# A nanobody interface on a Demequina TfoX/Sxy family protein

A phenylalanine in a short loop between strands is the landmark of this site on the target, a TfoX/Sxy family protein from Demequina. Beside it lie a largely hydrophobic strand surface and a second loop carrying a tyrosine and a proline. All structures and binding changes described here are computed predictions, not experimental observations.

Target sequence: MSTSPETIAYLLEQLEPLEASAKPMFGEYCLYFDDKVVGFVCDDTMLFSPTTASDGLPEAEAYPGSKMYRVVDADLLEDSQRLRDLVTATAALRPARKPRAKRPAKS

Starting nanobody (VHH) sequence: QLQLVESGGGLVQAGGSMRLSCAASGSISYYVMGWHRQAPGKQRELVAAIFFGGAEYDDSVKGRFTISRDNTKNTVYLQMNSLKVEDTAVYYCARGKFEEPGTYDYWGQGTQVTVSS

In silico complex, binder last:
Amino acid sequence: MSTSPETIAYLLEQLEPLEASAKPMFGEYCLYFDDKVVGFVCDDTMLFSPTTASDGLPEAEAYPGSKMYRVVDADLLEDSQRLRDLVTATAALRPARKPRAKRPAKS
Amino acid sequence: QLQLVESGGGLVQAGGSMRLSCAASGSISYYVMGWHRQAPGKQRELVAAIFFGGAEYDDSVKGRFTISRDNTKNTVYLQMNSLKVEDTAVYYCARGKFEEPGTYDYWGQGTQVTVSS
């Protein structure tokens, strides 16, 4: 399983002028907008974290045993305005991102 | 409840090697497994993490440490080579989820690694 850097570059281009970002994770990517995790890119496929904003999209696991995510197919990827709207709406419905802090002293 | 138990720590001379093990009481197959460390007076920091066959390392240990796992034994390993005094810390095993980056829900009790000069 892996996602090419070219796939990420194209996705972020389609999302302009949104200030979305992607963080590499174990050969895949986590997609952020407005300091929220909005989804993942796994095996070159954008997957939205499930919210009511993406109801009706096809569903797939991000990896074996994961919960179901909402799939961006090729037609949706090319529809940049709808893609931006889905990113924005998903972020609005997602919980605030927890700070990346080390846990307090053990126990 | 998942339990994580670290072992293999101890005293080692600088330049030496040591292998840590983390035995899990349940499946680790579809989880991020990580080794963290906490030196005296410092915050706990991620050292290495593994998800499926992919591994990520802190820059300070790249090329010296190797994380691995054996899913059939529910065990995670940290092979530490070319140890430095700066590697002295309590090392913790932790389990997290891919979709919750940087978040670990289960922690071991830790194992002390002391590197003497």

Numbering runs sequentially along each chain, not by an antibody scheme. In the starting design, binder Val32, Ala49, Phe51, Glu56 and Phe98 surround that phenylalanine, target Phe26. Binder Tyr30 and Phe52 meet the loop containing target Tyr63 and Pro64, while CDR3 lies across the strands. Each variant is made from the running best, initially this design, and compared with it.

## CDR1 and CDR2 around target Phe26

Phe51→Lys + Phe52→Val, both in CDR2, is predicted to bind far worse. In the running best, binder Phe51 lies against target Phe26 and Tyr63, and binder Phe52 against target Tyr63 and Pro64. The variant cannot be placed reliably on the target. Trading the rings for a charged chain and a small branched one probably strips away hydrophobic contact, though the effects of the two edits cannot be separated.

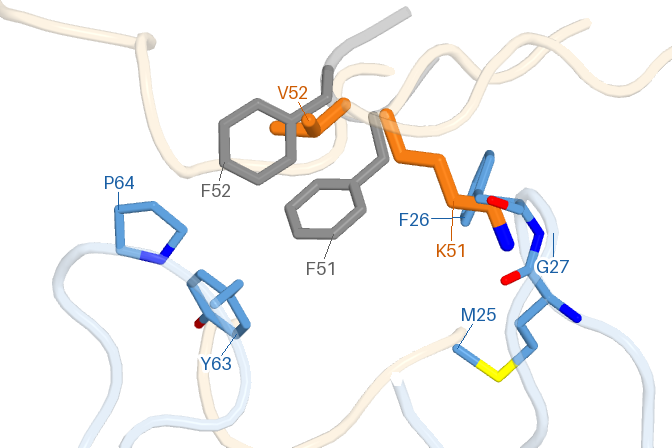
Phe51→Lys + Phe52→Val is laid onto the earlier design's pose, with old side chains in gray, new ones in orange and target residues, including Phe26, Tyr63 and Pro64, in blue. These views use one predicted model apiece and draw its polar contacts as dashes; the text follows the consensus of the predictions, so the two can differ.

With Phe51→Tyr, predicted binding is greatly reduced. The ring that touches target Phe26 and Tyr63 is retained and only a hydroxyl is added, yet no dependable binding arrangement emerges. The space between those target rings may offer neither room nor a hydrogen-bond partner for a polar tip.

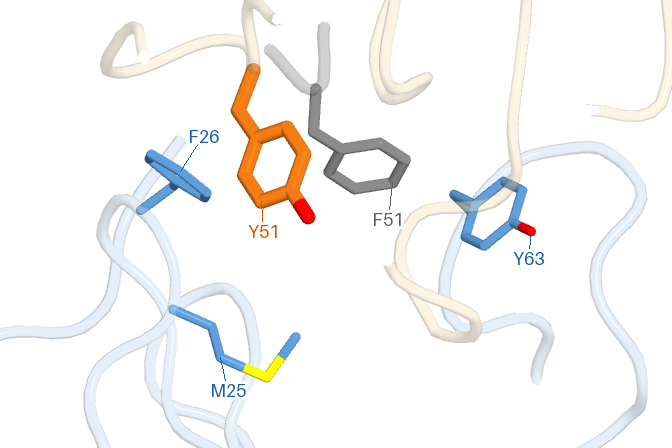
Binder Phe51→Tyr is shown with target Met25, Phe26 and Tyr63.

Val32→Tyr, in CDR1, is predicted to be strongly deleterious. The valine makes a compact hydrophobic contact with target Phe26, whereas the tyrosine variant has no well-defined position on the target. A likely explanation is that the larger side chain takes up space the target ring needs.

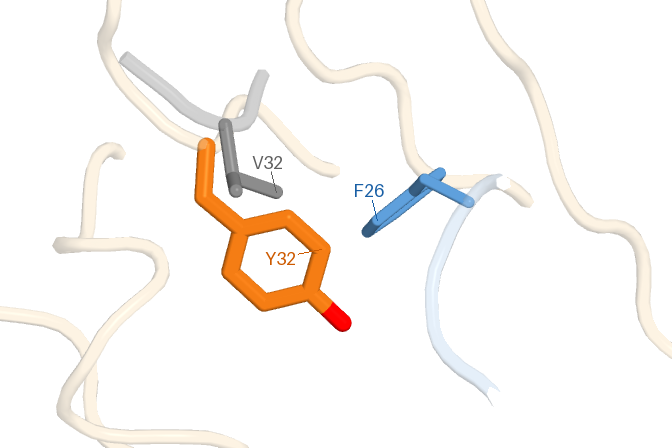
Binder Val32→Tyr appears beside target Phe26.

Ala49→Tyr + Asp105→Met, spanning CDR2 and CDR3, is predicted to bind much worse. The methyl group of binder Ala49 touches target Phe26, while binder Asp105 has no lasting target contact. The variant's complex is too uncertain to interpret. Crowding at position 49 is plausible, but this pair alone cannot assign the loss to either edit.

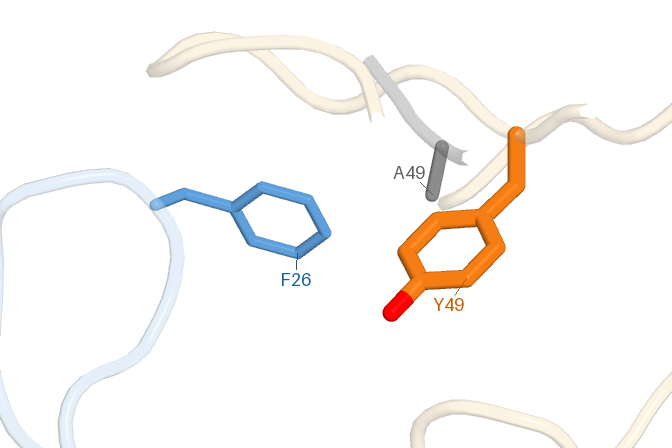
The binder's Ala49→Tyr edit is shown next to target Phe26.

## Binder acidic residues in CDR3 and CDR2

Asp105→Ala leaves predicted binding essentially unchanged. Neither the aspartate nor the alanine touches the target consistently, which suggests that this CDR3 charge contributes little to the interface. The starting design remains the running best.

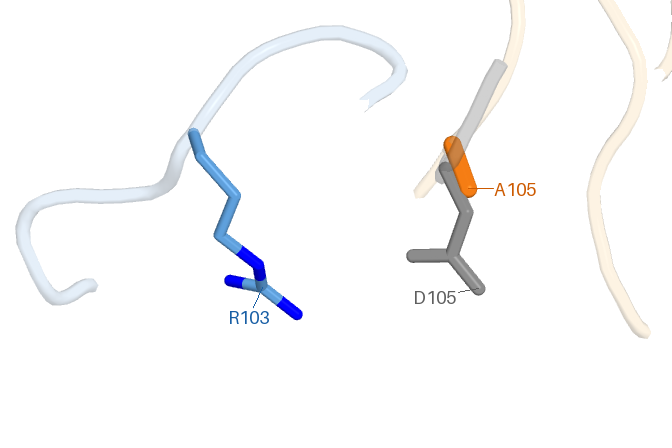
Binder Asp105→Ala is drawn with target Arg103.

With Glu56→Asp, in CDR2, predicted binding is improved. The glutamate contacts target Met25 and Phe26 and hydrogen-bonds to the Phe26 backbone. Aspartate keeps both interactions with Phe26, although in this model the Met25 contact drops away, as does one between binder framework Arg44 and target Arg103. Being a methylene shorter, aspartate may make the same hydrogen bond with less flexibility to give up. The edit is carried forward in the running best.

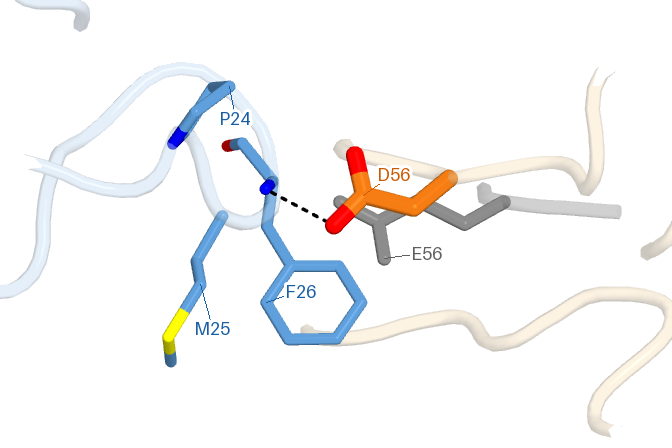
Binder Glu56→Asp is shown alongside target Pro24, Met25 and Phe26.

## CDR3 against the target strands and Tyr63

Pro101→Trp is predicted to be highly deleterious. The binder proline rests on target Met25 and Cys30, both in strands. Tryptophan still reaches Met25 but touches target Phe26 in place of Cys30. The indole may be too large for the proline's seat, and losing proline's backbone constraint could also reshape CDR3.

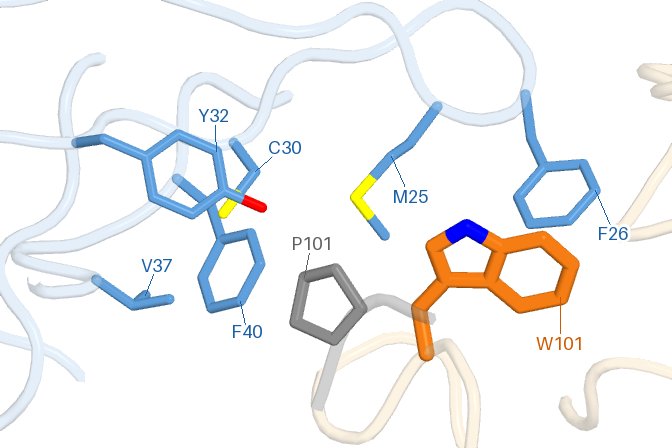
Binder Pro101→Trp is shown among target Met25, Phe26, Cys30, Tyr32, Val37 and Phe40.

Pro101→Phe is also predicted to bind far worse. The ring keeps the contact with target Met25 and gains target Lys23, but it too leaves Cys30. Both aromatic replacements thus give up the same strand contact, suggesting that a compact fit matters more here than extra hydrophobic surface.

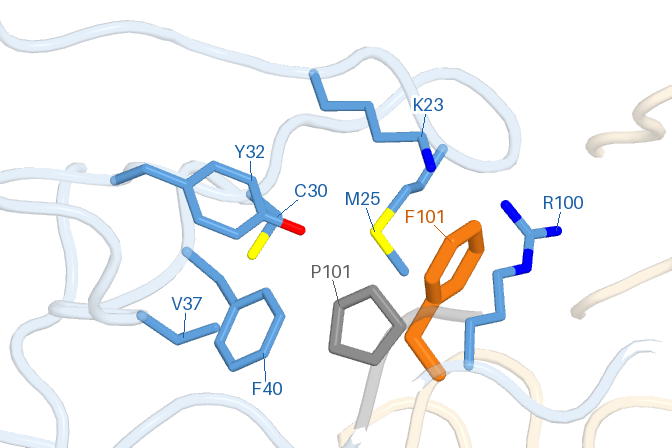
Binder Pro101→Phe appears with target residues including Lys23, Met25, Cys30 and Tyr32.

Glu99→Lys sharply reduces predicted binding. The binder glutamate lies against target Phe40 and Tyr63 and forms a hydrogen bond with the tyrosine. With lysine, the model finds no trustworthy placement. Lysine reverses the charge and cannot accept a hydrogen bond, so it probably cannot stand in for the carboxylate beside Tyr63.

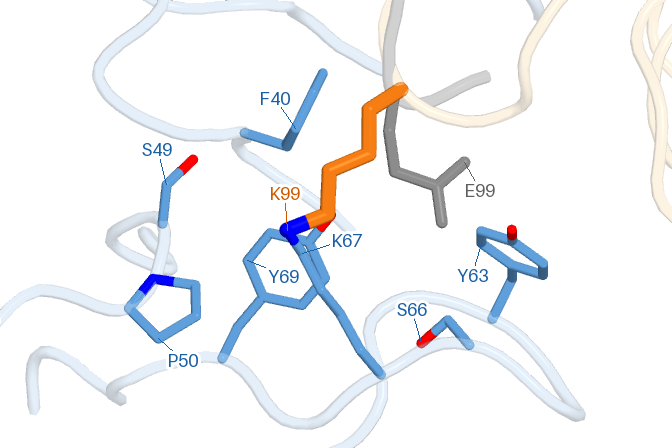
Binder Glu99→Lys is overlaid on the earlier design's pose, near target Phe40, Tyr63, Ser66, Lys67 and Tyr69.

For Glu99→Phe + Tyr104→Val, predicted binding is greatly reduced. Binder Tyr104 has no persistent target contact to lose, and the variant's own contacts are unresolved. Phenylalanine cannot reproduce the glutamate's hydrogen bond to target Tyr63, which is consistent with a need for an acceptor at position 99. Removing the tyrosine could also disturb CDR3, so the cause remains open.

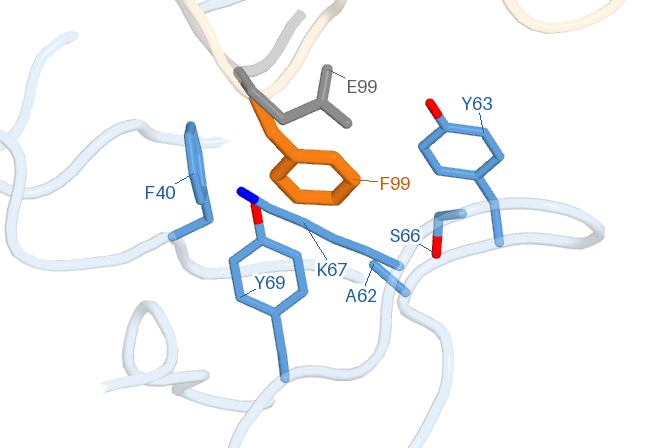
The binder's Glu99→Phe edit is drawn with target residues including Phe40, Tyr63 and Tyr69.

## The walls and rim of the pocket for target Phe26

Asp56→Phe is predicted to bind much worse. The binder aspartate both touches target Phe26 and hydrogen-bonds to its backbone, while the new ring only grazes that residue. Aromatic side chains often pair well, but here a specific polar interaction seems to be surrendered for almost no contact in return.

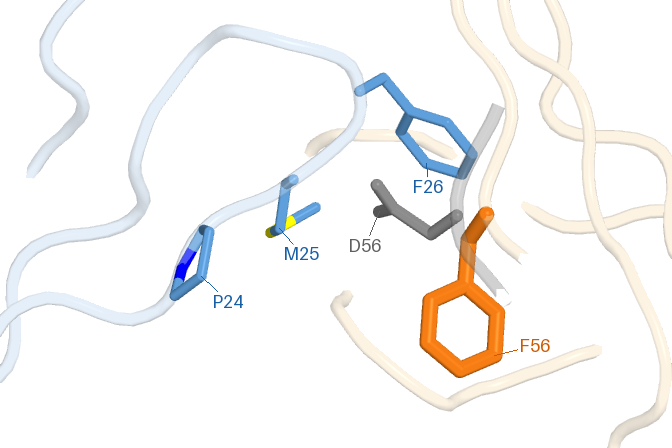
Binder Asp56→Phe is shown beside target Pro24, Met25 and Phe26.

Phe98→Val, in CDR3, is predicted to be severely deleterious. In the running best, this binder ring sits centrally among target Met25, Phe26, Phe40, Cys42 and Tyr63, linking the strand surface to both loops. The valine variant does not settle into a credible complex, presumably because its short side chain cannot span that hydrophobic patch.

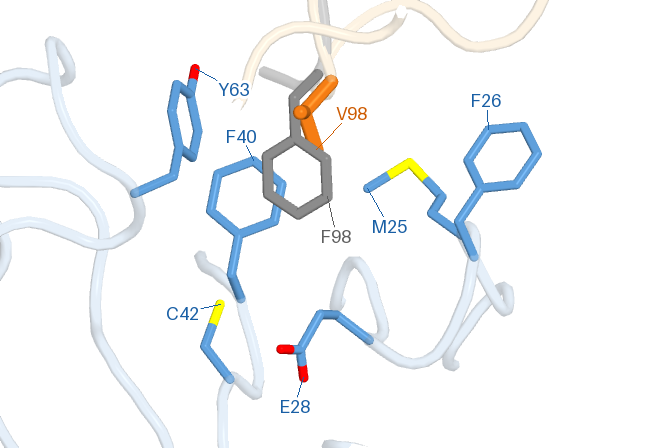
Binder Phe98→Val is shown amid target Met25, Phe26, Glu28, Phe40, Cys42 and Tyr63.

Gly54→Ser, in CDR2, is predicted to be beneficial. The glycine makes only glancing contact with target Phe26, whereas serine rests against it. A small side chain appears to extend the pocket's rim without crowding the ring, and it may also make the binder loop less flexible. Ser54 joins Asp56 in the running best.

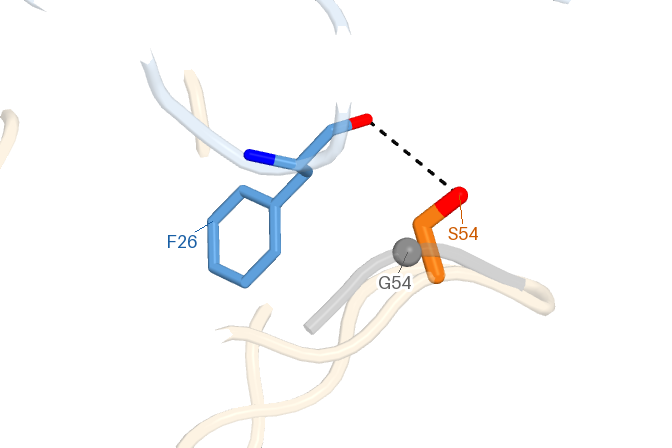
Binder Gly54→Ser appears next to target Phe26.

Ala49→Tyr on its own is predicted to bind far worse. The alanine's contact with target Phe26 gives way to a complex with no reliable geometry. This edit is therefore enough to cause a large predicted loss without Asp105→Met. As at binder position 32, a small residue probably serves by leaving room for the target ring.

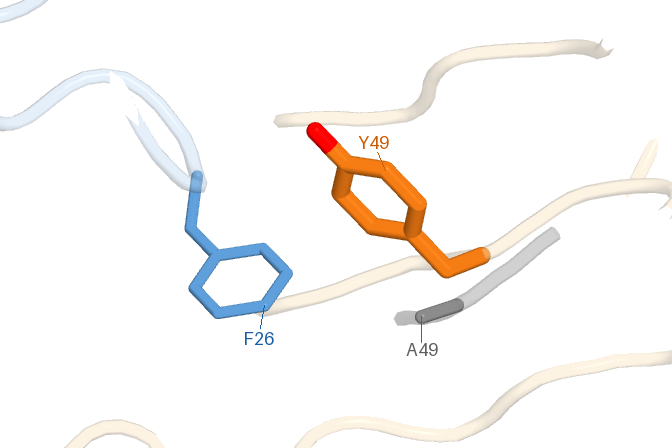
The single binder edit Ala49→Tyr is drawn with target Phe26.

## The target loop at Tyr63 and Pro64

Tyr30→Asn + Phe52→Arg, in CDR1 and CDR2, is predicted to bind better. Binder Tyr30 simply leans on target Pro64, while the asparagine hydrogen-bonds to the Pro64 backbone and touches target Tyr63. Proline has no backbone NH, so its carbonyl is the natural partner for the asparagine amide.

At binder position 52, arginine preserves the phenylalanine's contacts with target Tyr63 and Pro64, as its long chain and flat guanidinium group can lie against rings. The new hydrogen bond may explain the gain, but neither edit is tested alone. Both are carried into the running best.

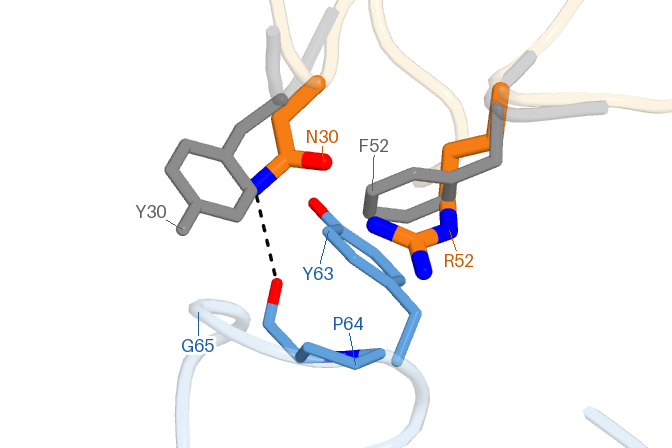
Binder Tyr30→Asn + Phe52→Arg is shown with target Tyr63, Pro64 and Gly65.

## The CDR2 edge beside target Met25 and Phe26

With Asp56→Asn, predicted binding is greatly reduced. In the current running best, the binder aspartate contacts target Met25 as well as Phe26 and holds its hydrogen bond to the Phe26 backbone. Asparagine still touches Phe26 but loses the bond and the Met25 contact. Contacts gained elsewhere, by binder Phe98 with target Glu28 and binder Glu99 with target Phe40, do not compensate. Because aspartate and asparagine are nearly the same size, the result points to the charged carboxylate, a stronger acceptor for a backbone NH.

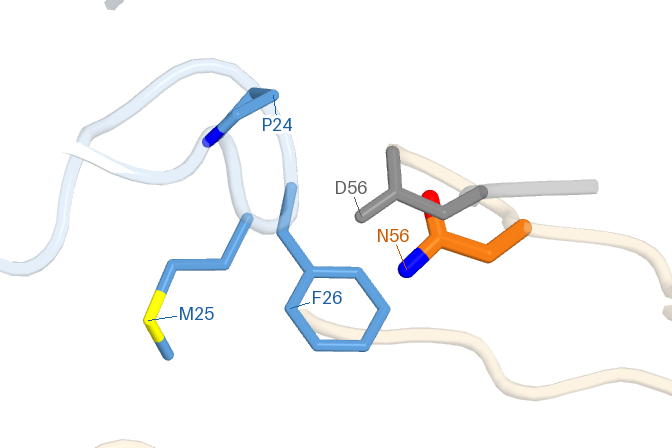
Binder Asp56→Asn is drawn alongside target Pro24, Met25 and Phe26.

Asp56→Thr is predicted to bind worse. Threonine likewise stays against target Phe26 without the backbone hydrogen bond or the contact with target Met25. Of the residues tried at this binder position, only the acidic ones make that bond. The contacts do not explain why threonine costs less than asparagine.

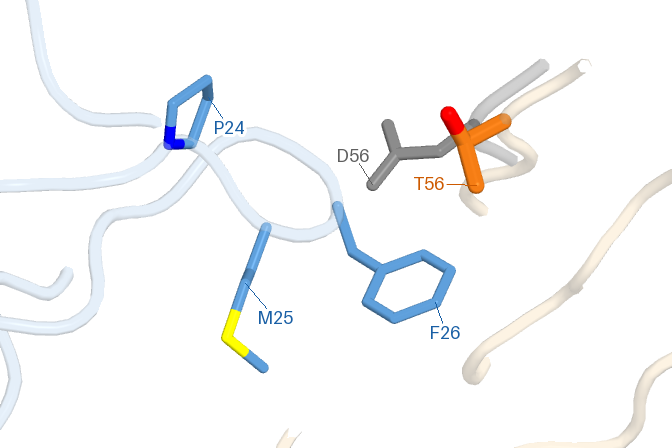
Binder Asp56→Thr appears with target Pro24, Met25 and Phe26.

Ser54→Arg is predicted to be roughly neutral. Arginine maintains the serine's contact with target Phe26 and adds a hydrogen bond to the backbone of target Met1. A bond between a flexible side chain and a probably mobile chain end may be worth little. The running best keeps serine.

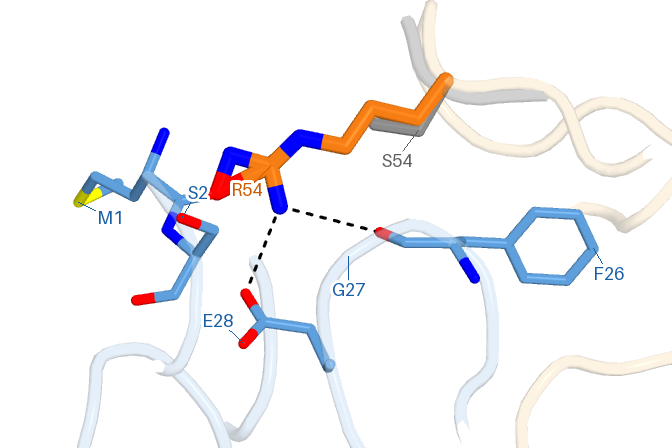
Binder Ser54→Arg is shown with target Met1, Ser2, Phe26, Gly27 and Glu28.

## The interface as a whole

The best design overall carries Tyr30→Asn + Phe52→Arg + Gly54→Ser + Glu56→Asp. It is predicted to bind far better than the starting design, and its interface is modelled with confidence.

Final sequence: QLQLVESGGGLVQAGGSMRLSCAASGSISNYVMGWHRQAPGKQRELVAAIFRGSADYDDSVKGRFTISRDNTKNTVYLQMNSLKVEDTAVYYCARGKFEEPGTYDYWGQGTQVTVSS

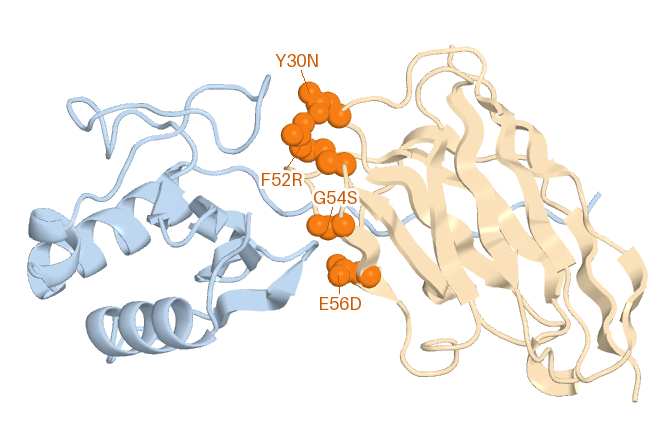
The whole final complex is shown with the target in pale blue, the binder in pale orange and the side chains that differ from the start as orange spheres.

Beyond the central site, binder Glu100 forms a salt bridge with target Lys98, which binder Thr103 also touches. Binder framework residues Arg44, Tyr92 and Trp107 meet the target's C-terminal tail. No variant edits these positions, so their contribution is unknown.

The predictions favor a closely fitted hydrophobic pocket for target Phe26, with small side chains at binder Val32 and Ala49 and phenylalanines at positions 51 and 98 that also reach target Tyr63. At the rim, binder position 54 benefits from having a side chain, and serine is enough. Compact binder Pro101 is preferred against target Met25 and Cys30.

Around this core, the predictions favor well-placed polar groups: binder Asp56 at the backbone of target Phe26, binder Glu99 at target Tyr63, and binder Asn30 with Arg52, supported only as a pair, along the target's Pro64 loop. They argue against bulky aromatics at binder positions 32, 49 and 101, an added hydroxyl at 51, a shortened side chain at 98, and loss of the carboxylate at 56 or 99.